Nanobody mutations against an Aeromonas N-acetyltransferase domain-containing protein

The target was an N-acetyltransferase domain-containing protein from Aeromonas: MQIRPFTPADTEAVLAIWLEASLQAHHFIEPAYWHANLAPMREIYLPAADSQVICRNEQVLGFYSLHEGALAALFVAPAQQGKGLGKALLEHAKGQLPTLRLQVYQQNRTACDFYRAQGFQVAADAVDPHTGCAEWVMVWPAQA

The starting binder was this nanobody, numbered sequentially along its chain: EVQLVESGGGLVQAGGSLRLSCVASGITISRRIMAWYRQPPGNERDWVATITPRGTYYADSVKGRFTVSRDNAKNTLYLQMNSLEPEDTATYYCWDLRSDIWGQGTLVTVSS

This is the structural model for those sequences.
Amino acid sequence: MQIRPFTPADTEAVLAIWLEASLQAHHFIEPAYWHANLAPMREIYLPAADSQVICRNEQVLGFYSLHEGALAALFVAPAQQGKGLGKALLEHAKGQLPTLRLQVYQQNRTACDFYRAQGFQVAADAVDPHTGCAEWVMVWPAQA
Amino acid sequence: EVQLVESGGGLVQAGGSLRLSCVASGITISRRIMAWYRQPPGNERDWVATITPRGTYYADSVKGRFTVSRDNAKNTLYLQMNSLEPEDTATYYCWDLRSDIWGQGTLVTVSS
């Protein structure tokens, strides 16, 4: 297992992970939304972010993205979930910035529980303007 | 070289059924994320159905009527279309996420 910078050669692997994990975790959002966002992910979000991938040999198993001080994405391939890869990625991200901020859908209870266990706390609520779904704004470290 | 070749389109009356096939070469389709899209006349390409290693997903407009599946031995992706409606008239395309390759399309016309 190693964490290394994302390169353009990783794009399709990252998109596959992002799409499948999003479809699995966000059943409360129409699948068409995630498919419509493949092109923005490829063309806008990934190029603009500072991303890292976690690999076994040459196989990408997960990634995270930082953008403007926020953890914009953290995804692990569904087949590889529950094996500590998300925690490893998040610990690597914590090493890059003194604080992290993220938004997570309130209905994604697994992700909310994960971030709380990793030292994040809810700082505010929000609504995703694209999906209309309720979110938490979470910050790390928790208030000292 | 990756190729996807769709077939099985044609003219069918409303309420009828068709099964589309997408034969792949240059890739092995097992455990890939693959999808069907359609382009109605004069419109943009719309997502229809996706198959992943973990499941299948459908646009609301086709849920319950269409089924995506694959036969790994034949390296072929299928779209079973039942209870067809005139609004399903389109050119249907097969797509592989990893290669970002599209087939040439197969025309489905549903008459009222």
């Amino acid at each position: 297992m190693q964490i290394r910078p994302f390169t353009p050669a990783d794009t399709e692997a990252v998109l596959a992970i992002w799409l499948e994990a999003s479809l699995q975790a966000h059943h409360f959002i129409e699948p068409a939304y995630w498919h419509a966002n493949l092109a923005p992910m490829r063309e806008i979000y990934l190029p603009a972010a500072d991303s890292q991938v976690i690999c076994r040999n040459e196989q990408v198993l997960g990634f995270y993205s930082l953008h403007e001080g926020a953890l914009a994405a953290l995804f692990v391939a569904p087949a590889q979930q529950g094996k500590g890869l998300g925690k490893a990625l998040l610990e690597h991200a914590k090493g890059q910035l003194p604080t992290l901020r993220l938004q997570v859908y309130q209905q994604n209870r697994t992700a909310c529980d994960f971030y709380r266990a990793q030292g994040f706390q809810v700082a505010a609520d929000a609504v995703d303007p694209h999906t209309g779904c309720a979110e938490w704004v979470m910050v790390w470290p928790a208030q000292a | 070289e990756v190729q996807l070749v769709e077939s099985g389109g044609g003219l069918v009356q409303a309420g009828g059924s068709l099964r589309l096939s997408c034969v792949a070469s240059g890739i092995t389709i097992s455990r890939r994320i693959m999808a069907w899209y359609r382009q109605p006349p004069g419109n943009e390409r719309d997502w229809v159905a996706t198959i992943t290693p973990r499941g299948t997903y459908y646009a609301d407009s086709v849920k319950g009527r269409f089924t995506v599946s694959r036969d790994n031995a034949k390296n072929t992706l299928y779209l079973q279309m039942n209870s067809l409606e005139p609004e399903d008239t389109a050119t249907y395309y097969c797509w592989d996420l990893r290669s970002d390759i599209w087939g040439q399309g197969t025309l489905v016309t549903v008459s009222s």

All structures and binding outcomes here were computed predictions, and none was measured experimentally.

1. The first variant gave the binder histidine in place of Arg32, in the CDR1 loop, and glutamine in place of Arg54, in CDR2. Arg32 had no lasting contact, while Arg54 lay against target Glu20, Pro78 and Ala79, with a backbone hydrogen bond to Glu20. The variant was predicted to bind better and became the reference, the design to build on and compare against. His32 also lacked a partner, and Gln54 kept every contact except Ala79. Neither mutation could be credited alone.

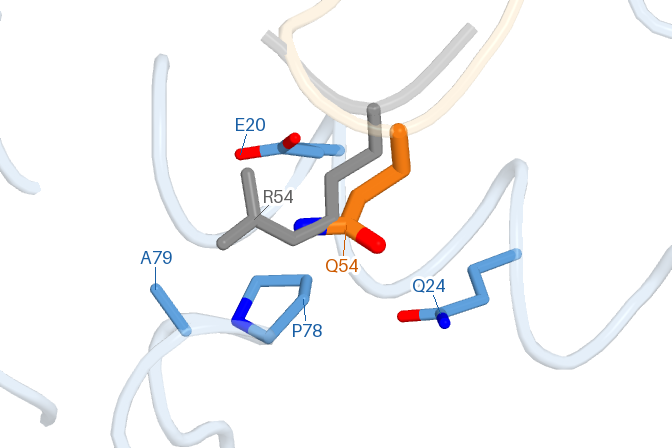
Glutamine (orange) in place of binder Arg54 (gray), with target Glu20, Gln24, Pro78 and Ala79 (blue). Each close-up shows one of several predicted models, with close polar atoms joined by dashes; the text follows the consensus of the predictions, so the two can differ.

2. Next came asparagine in place of Asp100, a CDR3 residue close to the like charge of target Glu12. The modelled interface held level, and the reference stayed. Asn100 grazed target Arg42, and binder Tyr57 lost touch with target Pro31. Any relief from repulsion may have been offset by weaker attraction to Arg42, the aspartate's salt-bridge partner in the starting design.

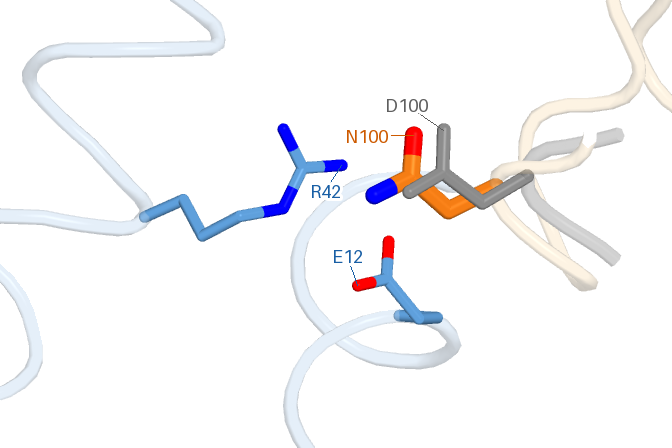
Asparagine in place of binder Asp100, with target Glu12 and Arg42.

3. Tryptophan went in place of Tyr58, a CDR2 residue that only brushed target Pro31. Predicted binding was about the same, and the mutation was dropped. The larger ring made equally faint contact, suggesting that bulk had little to offer at this edge.

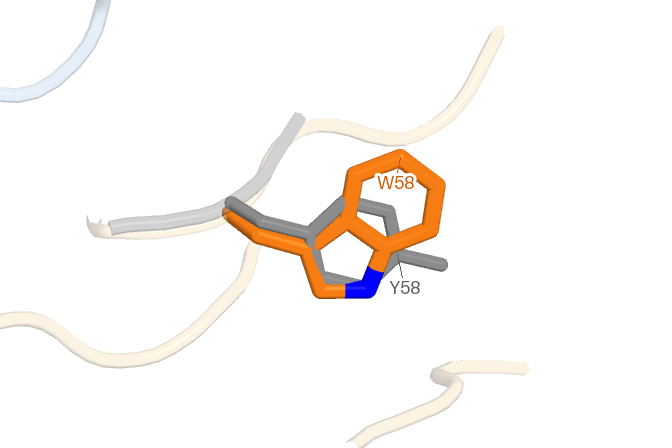
Tryptophan in place of binder Tyr58, with no target residue near enough to draw.

4. This variant had phenylalanine in place of Leu97, which reached from CDR3 to Leu15, Ala16 and Leu19 on a target helix. It was predicted to bind far worse and was discarded. No reliable binding position emerged. A rigid ring probably fitted this hydrophobic patch less well than leucine did.

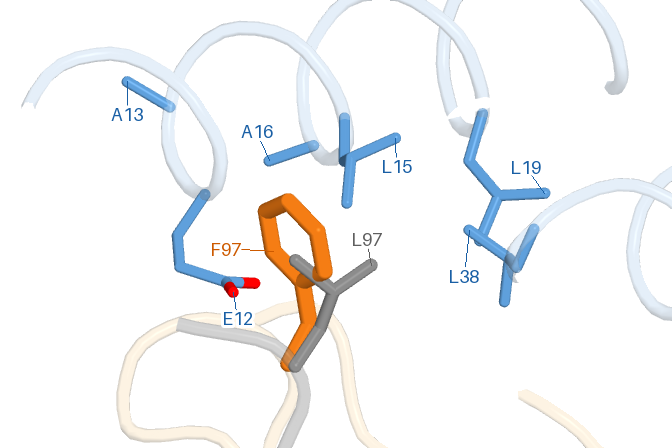
Phenylalanine in place of binder Leu97, overlaid on the reference pose, with target Leu15, Ala16 and Leu19.

5. With glutamine in place of Asp100, the binder again lost the negative charge near target Glu12. The modelled interface deteriorated sharply, so aspartate remained. The nanobody's placement became uncertain. Since asparagine had been tolerated, glutamine's extra length seemed a likelier cause than its neutrality.

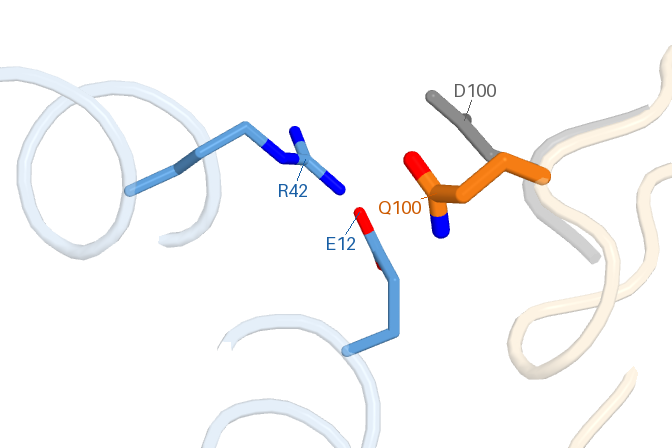
Glutamine in place of binder Asp100, overlaid on the reference pose, with target Glu12 and Arg42.

6. Proline in place of Tyr58 accompanied phenylalanine in place of Arg98, in CDR3. The tyrosine had skimmed target Pro31, and the arginine target Glu12, Ala13 and Ala16. Predicted to bind much worse, the pair was set aside. No convincing complex formed. Proline may have distorted the backbone of CDR2, but its effect could not be separated from phenylalanine's.

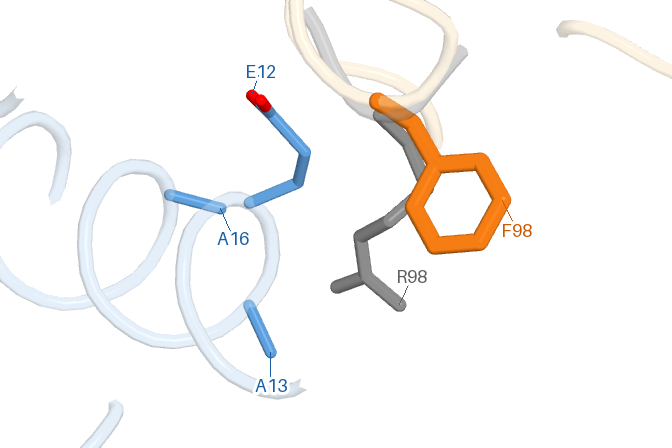
Phenylalanine in place of binder Arg98, with target Glu12, Ala13 and Ala16.

7. Alanine in place of Gln54 trimmed a binder side chain that rested on target Glu20 and Pro78. Predicted binding scarcely moved, and the reference kept glutamine. Ala54 retained only the backbone hydrogen bond to Glu20, so glutamine's packing apparently added little.

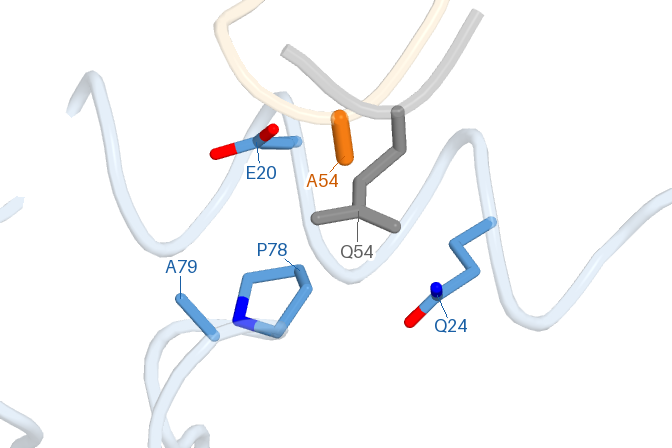
Alanine in place of binder Gln54, with target Glu20, Gln24, Pro78 and Ala79.

8. Leucine was tried in place of Thr52, a CDR2 residue lying against target Glu20. The modelled interface deteriorated greatly, and threonine stayed. Leu52 reached target Ala16, Leu19 and Glu20, but the nanobody shifted. Although hydrogen bonds formed to target Glu12 and His35, CDR2 lost its backbone bond to Glu20 and its contacts with target Pro78 and Pro31. Leucine was probably too bulky for the original arrangement.

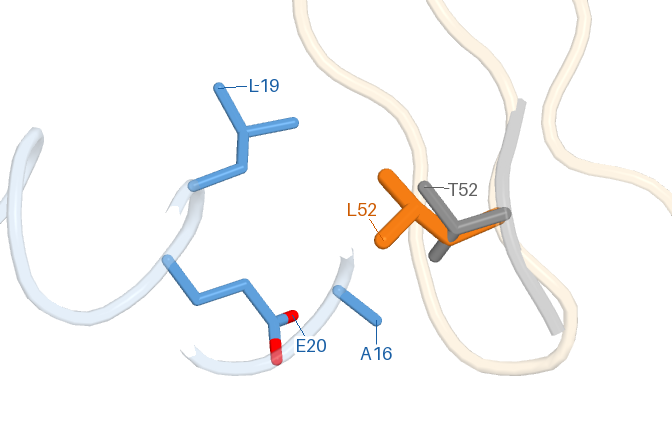
Leucine in place of binder Thr52, with the reference overlaid on the variant's pose, beside target Ala16, Leu19 and Glu20.

9. The next variant combined tyrosine in place of Ile33, in CDR1, with phenylalanine in place of Trp95, in CDR3. The isoleucine had touched target Ala16 and Glu20, and the tryptophan target Leu38. This combination was predicted to bind far worse and went no further. It could not be placed with confidence; crowding by tyrosine, lost tryptophan packing, or both might have been responsible.

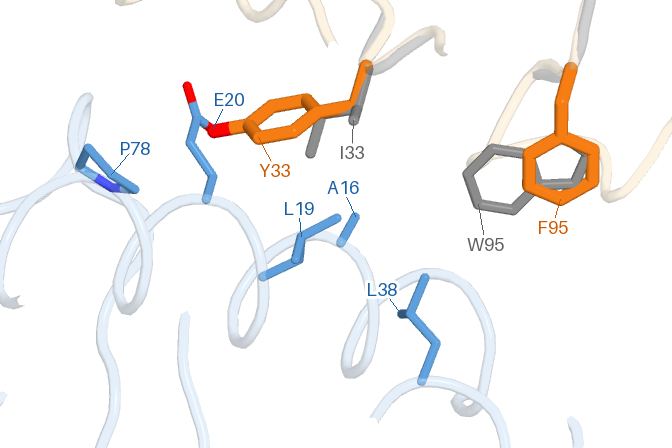
Tyrosine and phenylalanine in place of binder Ile33 and Trp95, overlaid on the reference pose, with target Ala16, Glu20 and Leu38.

10. Serine in place of Thr52 and valine in place of Leu97 shrank two binder residues, the first contacting target Glu20 and the second target Leu15, Ala16 and Leu19. The modelled interface deteriorated severely, and neither was kept. With no dependable pose to inspect, looser packing at either site was only a plausible explanation.

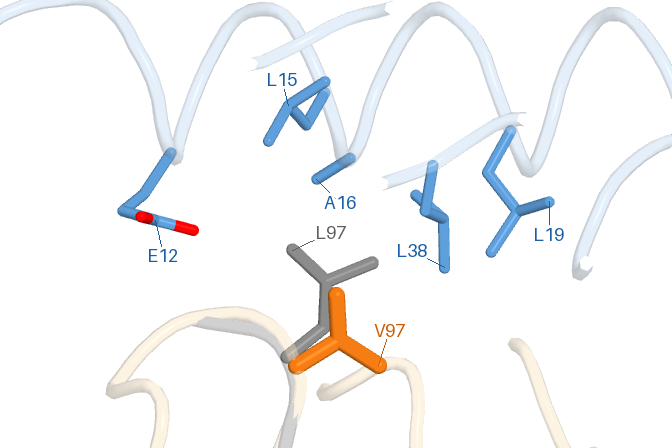
Valine in place of binder Leu97, overlaid on the reference pose, with target Leu15, Ala16 and Leu19.

11. Glutamate in place of Pro53, in CDR2, came with tyrosine in place of Leu97. The proline had leaned on target Glu20, and the leucine on the hydrophobic patch. The variant was predicted to bind much worse and was abandoned. Its position was unresolved. Repulsion from Glu20 and an oversized ring were both possible causes.

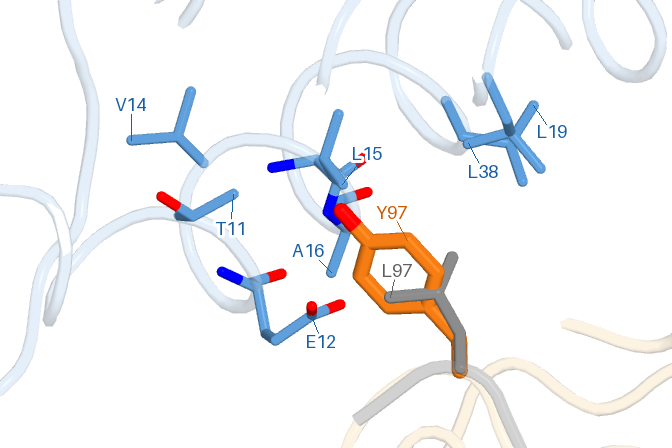
Tyrosine in place of binder Leu97, overlaid on the reference pose, with target Leu15, Ala16 and Leu19.

12. Glutamine was put in place of Arg98, a binder residue in glancing contact with target Glu12, Ala13 and Ala16. The modelled interface improved, making this the new reference. Gln98 settled against Ala16. A shorter, neutral side chain perhaps sat more easily on that small helical residue.

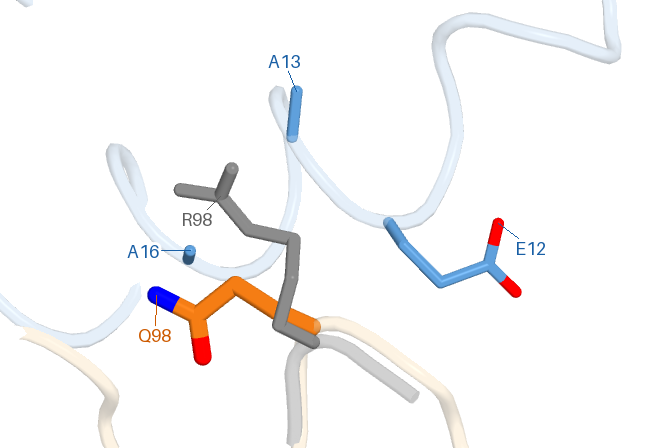
Glutamine in place of binder Arg98, with target Glu12, Ala13 and Ala16.

13. Tyrosine in place of Leu97 then appeared alone, changing the binder's contact with target Leu15, Ala16 and Leu19. It was predicted to bind far worse, so leucine stayed. No trustworthy pose was found. Tyrosine thus did harm without the mutation of binder Pro53, probably because the patch could not accommodate a ring.

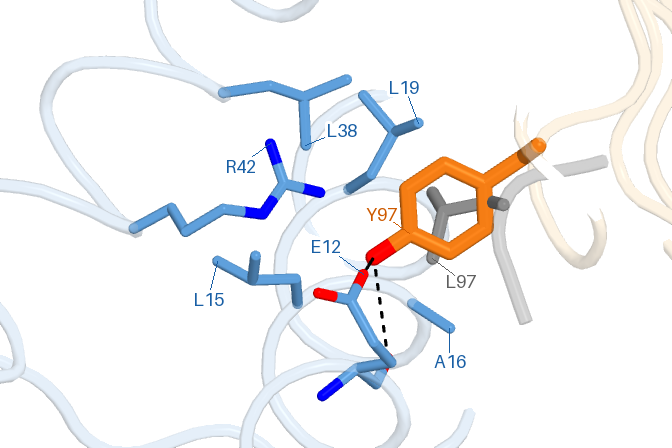
Tyrosine in place of binder Leu97, with target Leu15, Ala16, Leu19 and Leu38.

14. Serine went in place of Gln54, which in the current reference touched target Glu20 and Pro78. This variant was predicted to bind better and took over as the reference. Ser54 hydrogen-bonded to Glu20 through both backbone and side chain. Because alanine had brought no gain, the hydroxyl probably mattered more than small size.

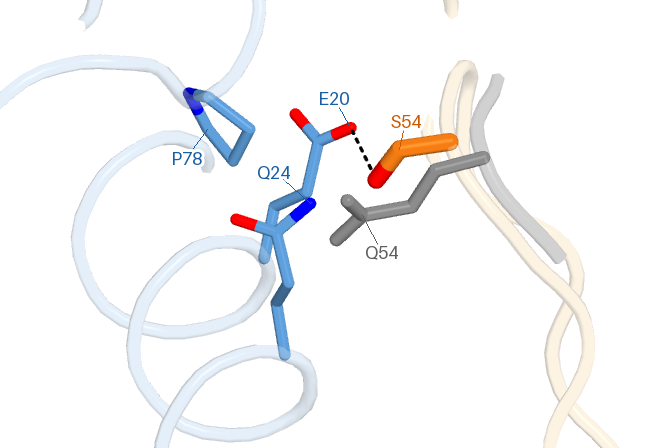
Serine in place of binder Gln54, with target Glu20, Gln24 and Pro78.

15. The binder next received leucine in place of Ile33 and tyrosine in place of Asp100. Ile33 had contacted target Ala16 and Glu20, while Asp100, still near target Glu12, formed a salt bridge with target Arg42. The modelled interface deteriorated steeply, and both were rejected. Leu33 moved to target Leu19, which binder Leu97 no longer touched, and Tyr100 merely rested on Arg42. Altered packing or the lost salt bridge may have outweighed a hydrogen bond gained between binder Thr52 and target Glu20.

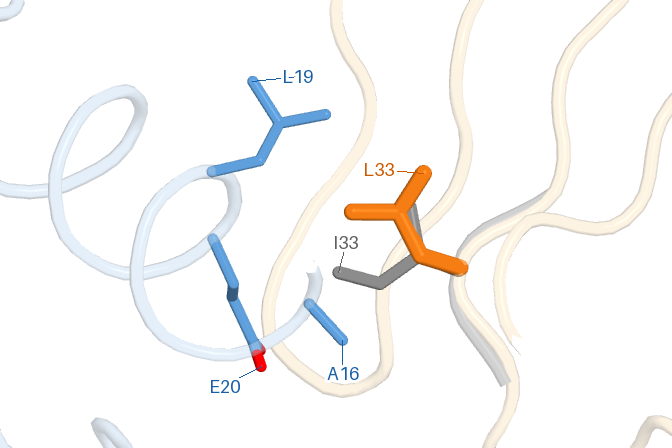
Leucine in place of binder Ile33, with target Ala16, Leu19 and Glu20.

16. Threonine in place of Ser54 added a methyl group to a binder residue hydrogen-bonded to target Glu20. Predicted binding was essentially unchanged, and serine stayed. Thr54 kept the same bonds, and binder Thr52 gained one to Glu20. Either hydroxyl side chain seemed to serve.

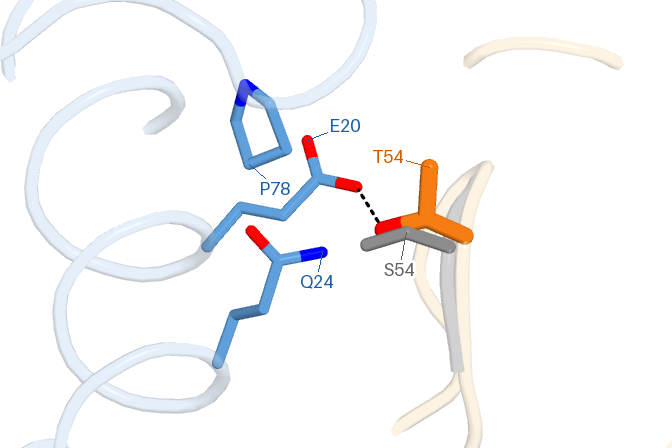
Threonine in place of binder Ser54, with target Glu20, Gln24 and Pro78.

The best design overall was variant 14, carrying His32, Ser54 and Gln98: EVQLVESGGGLVQAGGSLRLSCVASGITISRHIMAWYRQPPGNERDWVATITPSGTYYADSVKGRFTVSRDNAKNTLYLQMNSLEPEDTATYYCWDLQSDIWGQGTLVTVSS

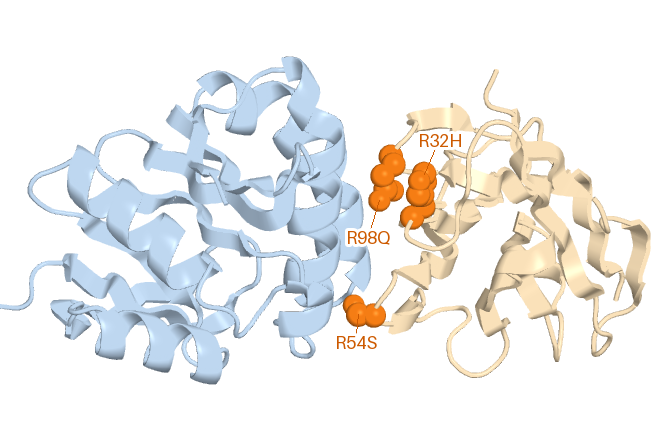
The final complex, with the target pale blue, the binder pale orange and the mutated side chains as orange spheres.

This design had a confidently modelled interface and was predicted to bind far better than the start. On the target helix spanning Leu15 to Glu20, the predictions favored aliphatic packing by binder Leu97 and probably Ile33. Around target Glu20 they favored a compact Thr52 and a small hydrogen-bond donor at binder position 54, and beside target Ala16 they preferred glutamine to arginine at position 98.

Elsewhere, binder Trp47 and Thr50 hydrogen-bonded to target His35, binder Tyr57 covered target Leu23 and Pro31, and binder Trp95 met target Leu38, although none was mutated alone. Near target Arg42, binder position 100 accepted aspartate or asparagine. The predictions argued against glutamine there, aromatic rings at 97 and leucine's bulk at 52. What they favored was a close fit to the target's helices, refined by modest polar side chains.